# Mutating a minibinder against an archaeal HxlR-type protein

The starting design is a 70-residue minibinder that rests its second and third helices, and the loop between them, against an archaeal HTH HxlR-type domain-containing protein. All structures here are computer models, and the effects on binding are predicted from them, not measured.

Target sequence: MTSNCNPTYGGVDDILELLTKSKSLHILMVMDRKNKPLRFSDLKKLVDSSSTTISRRLKELEAHGLVTRTVIGGVGNMSEYSITSDTKSLSPIIQSLFDWVEKRSKE

Starting design: NLRALARALKRRAKRLLKKYGTEEDKEDFEDFMEQFGPNEEEASEEAVEEMIDFMKDLLEEIIKRVLANQ

Co-folded model of the target and the binder:
């Protein structure tokens, strides 16, 4: 017999650790709902958090392949942030979790 | 003006980071400021506002931490 668990559980743990950090889900859902590239200031207005928290979360989300940053105009003066296909595939799962919680609280 | 404020805040942020910043503070600053490169004068007013907001929040966090350790 093996002591190893299904490695998929470890992958779920890893993604949940990222998504449960303060504002991670809020950033992703805002970006998904807007469905267009957003500037840092747009995210700051839409997510009630400090600039350093938002910046750190964006860096972490980018490192995990959920967000991309694009420099506009060839000069390093402005960036836009977009969700990736991984995040787009994740959104229905997050929506299902919200729906489940909502339904559960009404029963 | 807004650009003059940004330049003044940037100088103050670098000094405060050197004296009191953790490695995390410095990394946050450099990662954020990387997008603005050497051509800050060409940055849009919105980009300058983003720069100002970030530096103000970072400085406030550092100052609060320094005061809490006294």

On binder helix 2, E24 and D28 form salt bridges with target R56, D31 pairs with target K59, and F32 leans on target F40. On helix 3, E46 and D57 pair with the target's R39 and K44, respectively. Binder E50 meets target F40 and S41, while binder F54, L58 and E61 gather around target T52. Each design below mutates the best one so far, called the incumbent, and all mutations are in the binder.

1. What does G37H/E42L do in the binder's loop? Predicted binding is stronger, and this design becomes the incumbent. G37 has no steady partner and E42 only grazes target N77, whereas H37 and L42 both form backbone-to-backbone hydrogen bonds with target G76, which H37 also rests against. Such bonds need no particular side chain, so the gain may come from a better loop shape, though neither mutation can be credited alone.

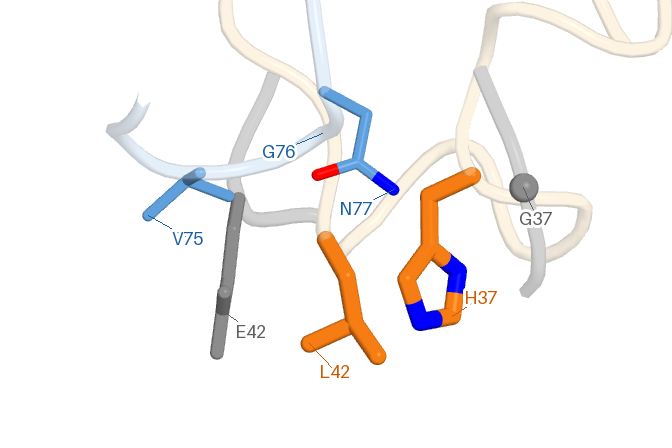
G37H/E42L beside target V75, G76 and N77, with old side chains gray, new ones orange and target residues blue. The close-ups each come from a single predicted structure, whose polar contacts are dashed; the description keeps to bonds found in a majority of the models.

2. How does D28L fare on helix 2? It ranks higher and is carried forward. The aspartate's salt bridge with target R56 goes, but leucine lies against both S55 and R56 of the target. Arginine has a hydrocarbon stem that leucine can cover, which may explain the benefit, especially as other binder acids still pair with its charged tip. Elsewhere, binder D31 switches its salt bridge from target K59 to R69, and binder H37 lets go of target G76.

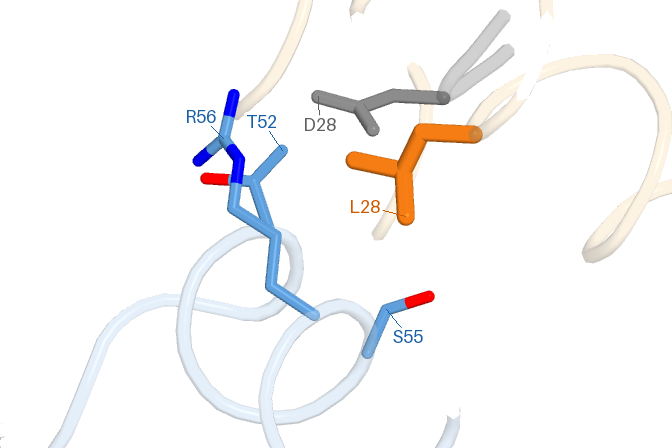
D28L with target T52, S55 and R56.

3. Does N39D/E50D/D53S make a difference? It is predicted to be neutral, so the incumbent stays. Loop position 39 has no steady contact either way. On helix 3, the shorter D50 keeps touching target F40 but gives up the hydrogen bonds to target S41, which binder E46 now bonds with. S53 hydrogen-bonds to target K44 and S51, which D53 only brushes, while binder D57 loses its salt bridge to that lysine. The gains and losses seem to cancel.

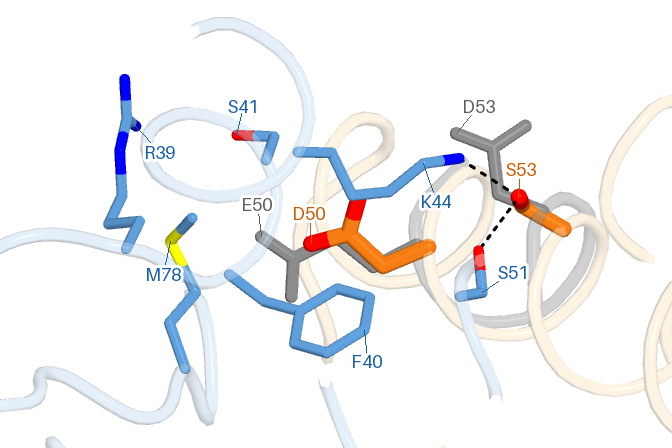
E50D and D53S near target F40, S41, K44 and S51.

4. What follows from E50S/F54Y on helix 3? Predicted binding is much weaker. Serine hardly reaches target S41, whereas the glutamate hydrogen-bonds to it and also lies against target F40. Y54 keeps the phenylalanine's contacts with target S51, T52 and S55. The visible loss is thus at position 50, although the tyrosine's added hydroxyl could carry a cost of its own.

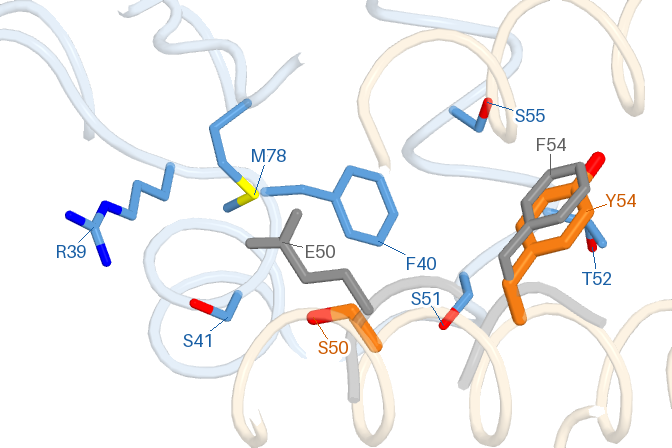
E50S/F54Y with target F40, S41, S51, T52 and S55.

5. And E50F alone? This mutation is predicted to be strongly deleterious. The ring touches target F40, S41 and K44, but cannot reproduce the glutamate's hydrogen bonds to the side chain and backbone of S41. It also removes a negative charge near the target's R39 and K44, so this patch probably values an acid above extra nonpolar surface.

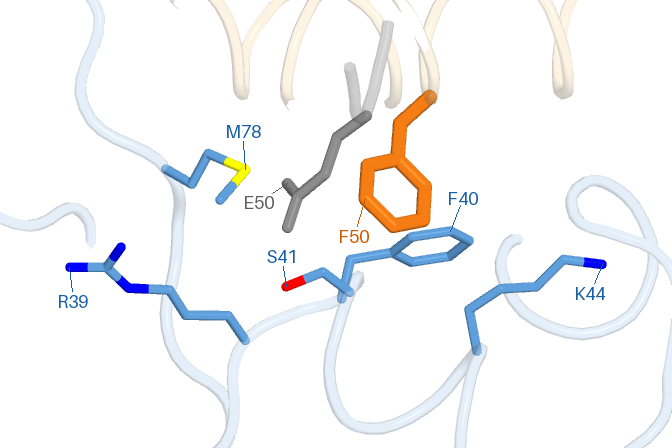
E50F among target R39, F40, S41 and K44.

6. Where does E24W/E50N/F54H land? It ranks far lower. The mutations replace the side chains that pair with target R56, hydrogen-bond to target S41 and cover the patch around target T52, respectively. The model cannot place this binder reliably, so there are no new contacts to interpret. Removing acids that face a basic surface is one plausible cause.

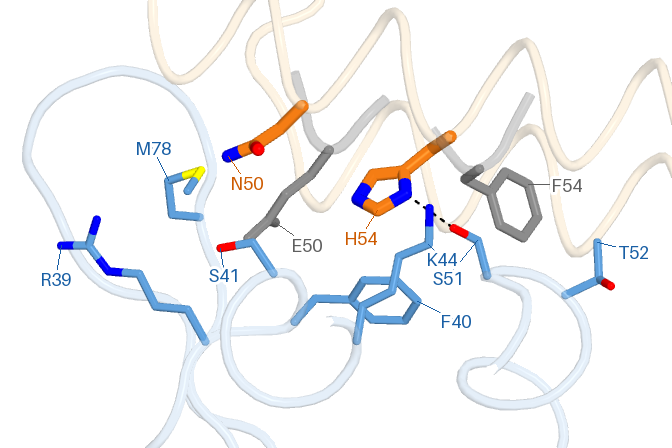
E50N and F54H with target F40, S41, S51 and T52.

7. What comes of Q35F/H37G? By the model, the design is less likely to bind. On helix 2, Q35 hydrogen-bonds to the side chain and backbone of S79 in a target strand, while F35 settles against target R69 and V71 instead. In the loop, restoring glycine removes only a faint touch on target N77. Lost hydrogen bonds, a floppier loop or both could be responsible.

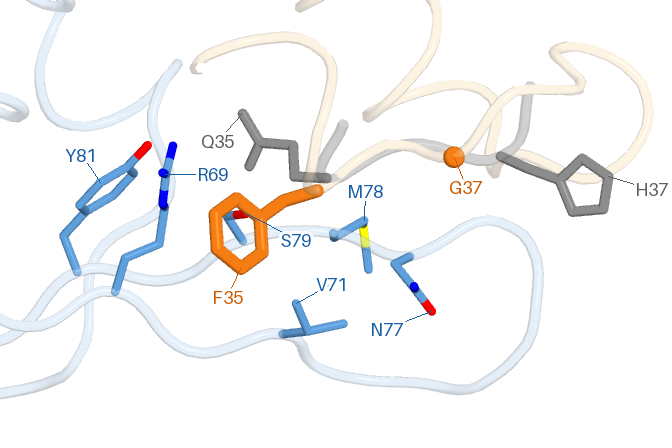
Q35F/H37G near target R69, V71, N77 and S79.

8. How does helix 3 take A47M/L58Y? The pair is predicted to destabilize the complex greatly. M47 lies against target loop residues G76, N77 and M78, which alanine scarcely reaches, and Y58 sits on target T52 as leucine does. Over on helix 2, however, E24 and D25 lose contacts with target R56, and D31 loses a hydrogen bond to target R69. The added bulk may shift how the binder sits.

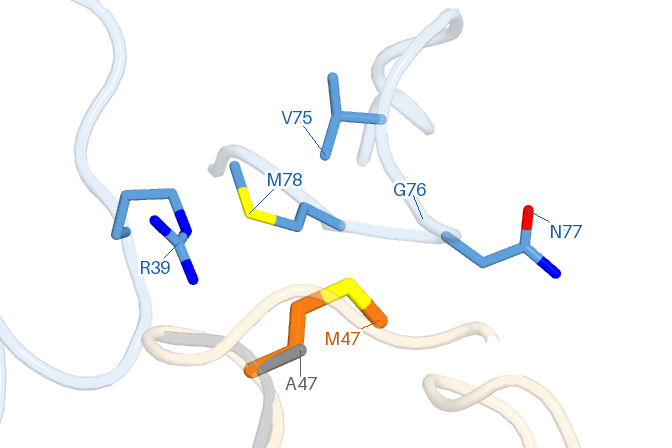
A47M beside target G76, N77 and M78.

9. What is the effect of E24D/E34V/F54E? Predicted binding is far weaker, and no trustworthy arrangement of the complex emerges. In the incumbent, E24 pairs with target R56, E34 has no steady partner, and F54 covers target S51, T52 and S55. Putting a charge where that ring sits could be costly because a carboxylate resists giving up its water, but the other mutations may contribute.

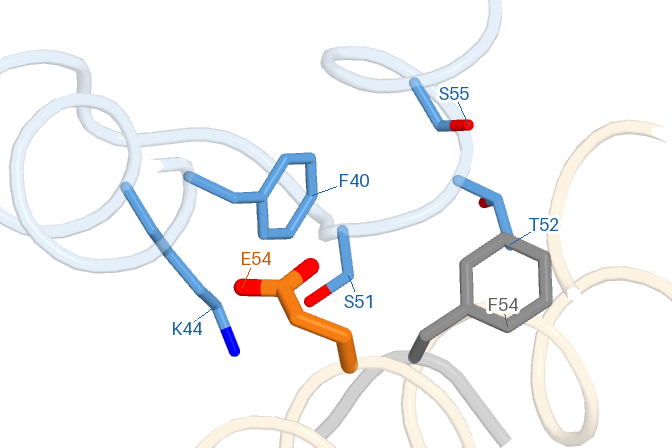
F54E, with the variant laid onto the earlier design's pose, near target S51, T52 and S55.

10. How about D31E/E50Y? This design ranks far below the incumbent. On helix 2, E31 forms a salt bridge with target K59 in place of the aspartate's bridge to target R69. Y50 leans on target S41 and K44 without the glutamate's hydrogen bonds, and binder D57 loses its pairing with that lysine. The result echoes E50F, suggesting again that a ring is a poor substitute for this acid.

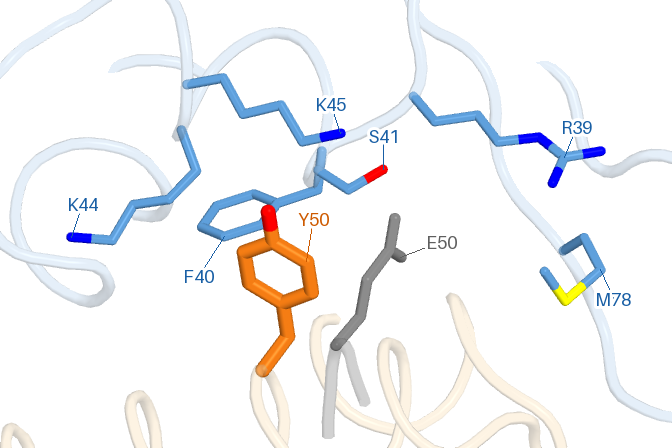
E50Y with target F40, S41, K44 and K45.

11. What does L28M/A47E/D53N bring? It is predicted to be highly deleterious. M28 keeps leucine's partners and adds target T52, E47 reaches target N77 and M78 more fully than alanine, and N53 is as marginal a contact as D53. Binder D31 trades target R69 for K59. These contacts do not readily explain so large a drop, although this is another design that enlarges A47.

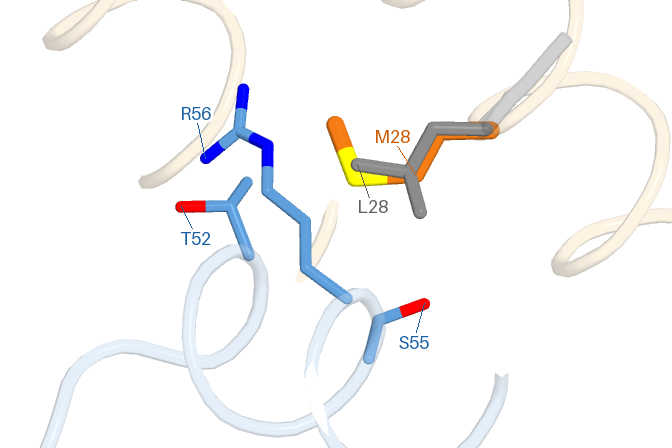
L28M beside target T52, S55 and R56.

12. Does F29Y on helix 2 change anything? Predicted binding is about the same, and the mutation is not kept. Neither ring makes steady contact with the target, so the new hydroxyl presumably has little to act on. Binder R65 no longer sits close to the similarly charged target R56, but this brings no evident benefit.

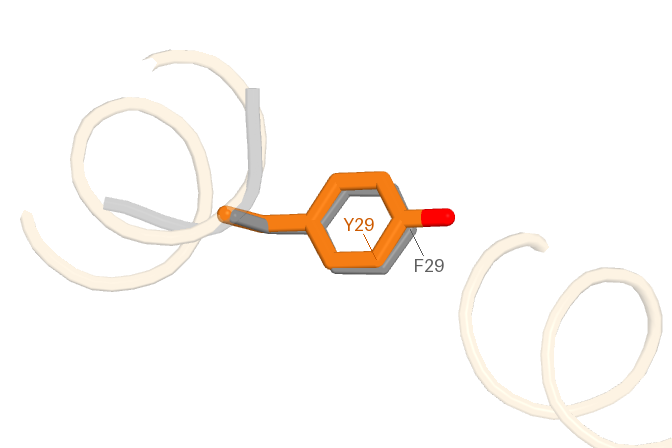
F29Y, with no target residue close enough to be drawn.

13. What happens with F36V/E61L? The model makes this design much less likely to bind. On helix 3, E61 hydrogen-bonds to target T52 and pairs with target R56, whereas leucine finds no steady partner. Binder D25 also loses its bridge to that arginine. Loop position 36 merely exchanges a glancing contact with target N77 for one with M78. Losing the glutamate looks the likelier cause, though it is not tested alone.

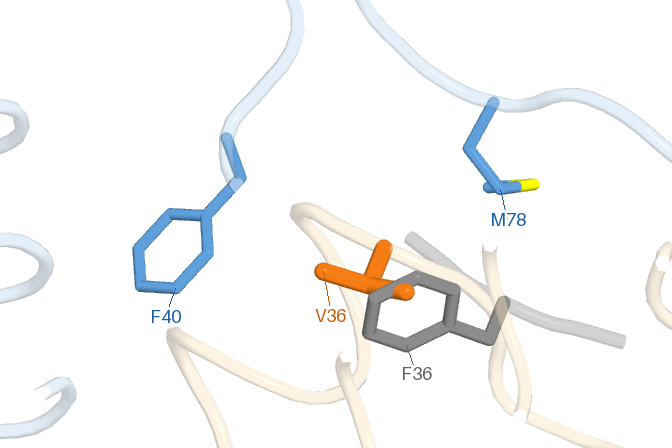
F36V, with the old binder laid onto the new pose, near target F40 and M78.

14. Does the charge reversal K56E on helix 3 matter? It is predicted to be neutral, leaving the incumbent in place. Neither lysine nor glutamate holds a contact with the target from here. Extra negative charge apparently does little where it has no partner.

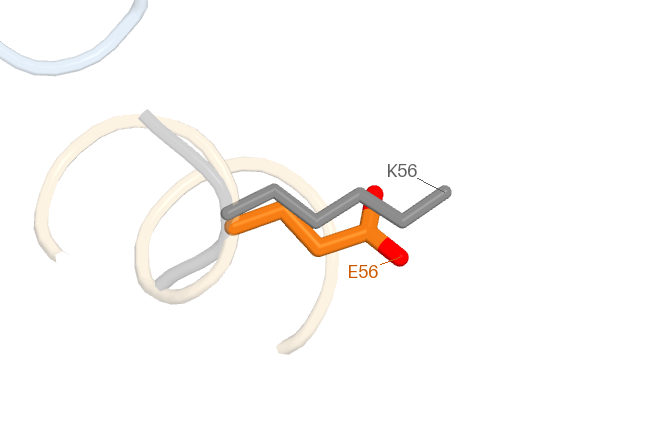
K56E, with no target residue near enough to show.

15. How does helix 2 respond to E24Q/D25H/E27P? Predicted binding becomes much weaker. Both E24 and D25 form salt bridges with target R56, but Q24 only skims it and H25 has no steady contact. P27 loses the glutamate's light touch on target K59, and proline also lacks the backbone hydrogen that helps hold a helix together. Lost charge pairing and a disturbed helix may both play a part.

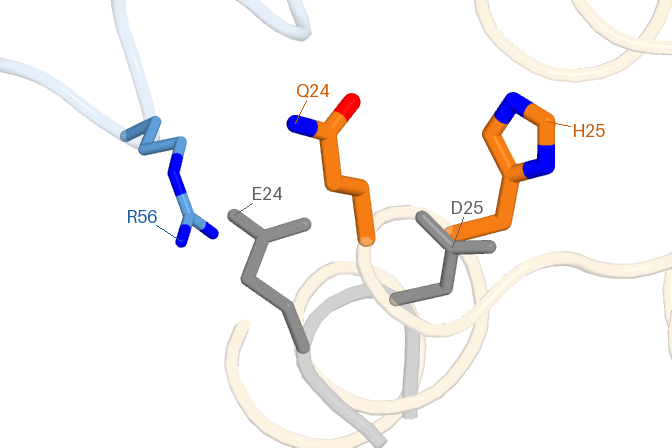
E24Q and D25H beside target R56.

16. What about F36Y/E50D/D53S? It ranks higher and becomes the incumbent. In the loop, Y36 rests on target M78, whereas F36 only grazes target N77. D50 keeps target F40 but leaves S41 to binder E46, S53 gains a hydrogen bond to target S51, and binder Q35 gains one to target Y81. The salt bridges from binder D25 and D57 are lost. Design 3 shares E50D/D53S and is predicted to be neutral, which points toward Y36, though that design also carries N39D.

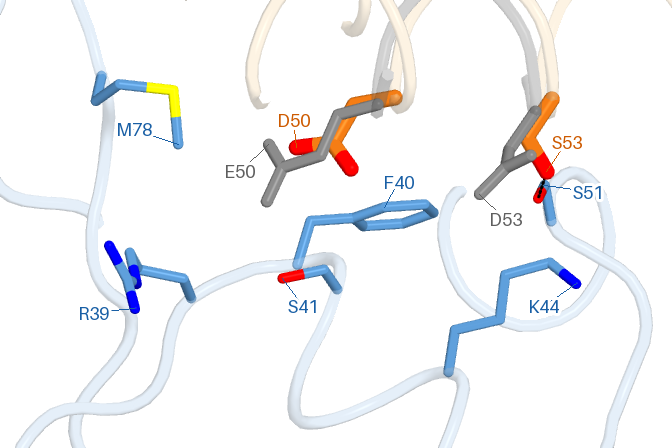
E50D and D53S with target F40, S41, K44, S51 and M78.

17. What does the charge reversal E46R do on helix 3? It is predicted to destabilize the complex and is not kept. E46 pairs with target R39, hydrogen-bonds to target S41 and lies against target M78. Arginine loses all of this and places a positive charge beside target R39. Unlike K56E, this reversal lands on an engaged residue, which probably explains the difference.

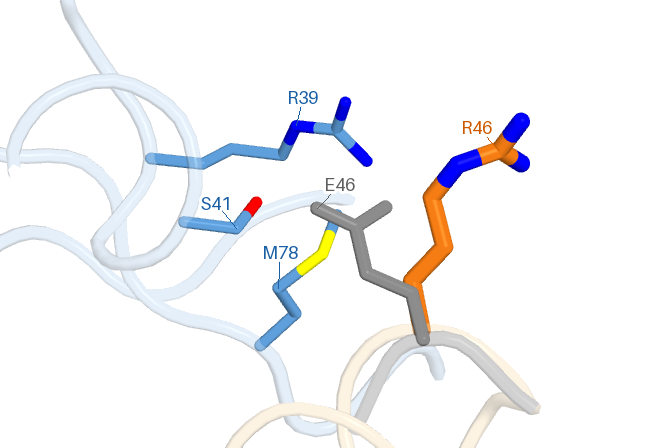
E46R with target R39, S41 and M78.

The best design overall is design 16, which carries D28L/F36Y/G37H/E42L/E50D/D53S. It ranks far higher than the start, and its interface is modelled with confidence.

Final design: NLRALARALKRRAKRLLKKYGTEEDKELFEDFMEQYHPNEELASEEAVEDMISFMKDLLEEIIKRVLANQ

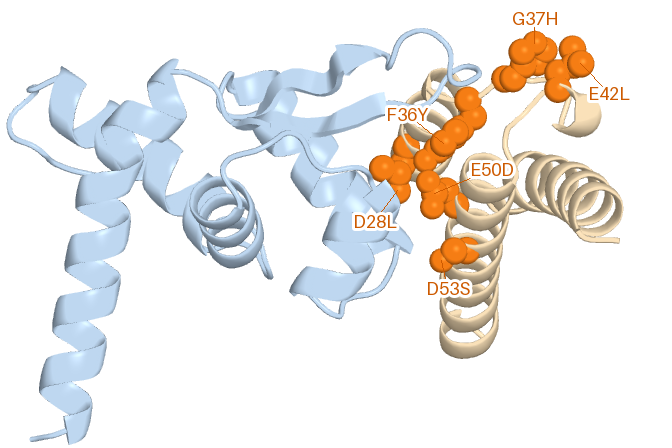
The whole final complex, with the target pale blue, the binder pale orange and the side chains that differ from the start as orange spheres.

Against this target, the predictions favor acids placed right beside its basic residues: binder E46 at target R39, D31 at target R69, and E61 at target R56. The evidence is most direct for E46, which is mutated alone. Binder position 50 also appears to need an acid, since designs with glutamate or aspartate hold up while every design with an uncharged residue there ranks far lower.

Between these charges, the favored interface has nonpolar packing: binder L28 on target S55 and R56, F32 on target F40, Y36 on target M78, and F54 and L58 around target T52. Polar side chains complete it, with binder Q35 hydrogen-bonding to target Y81, and binder S53 and D57 to target S51.

The predictions argue against a positive charge at binder position 46 or a ring at 50. With less certainty, because the mutations come in groups, they also discourage enlarging A47, making F54 more polar, making Q35 or E61 hydrophobic, and stripping the acids from positions 24 to 27 while adding a proline. Mutations that do not reach the target, such as F29Y and K56E, are expected to offer little.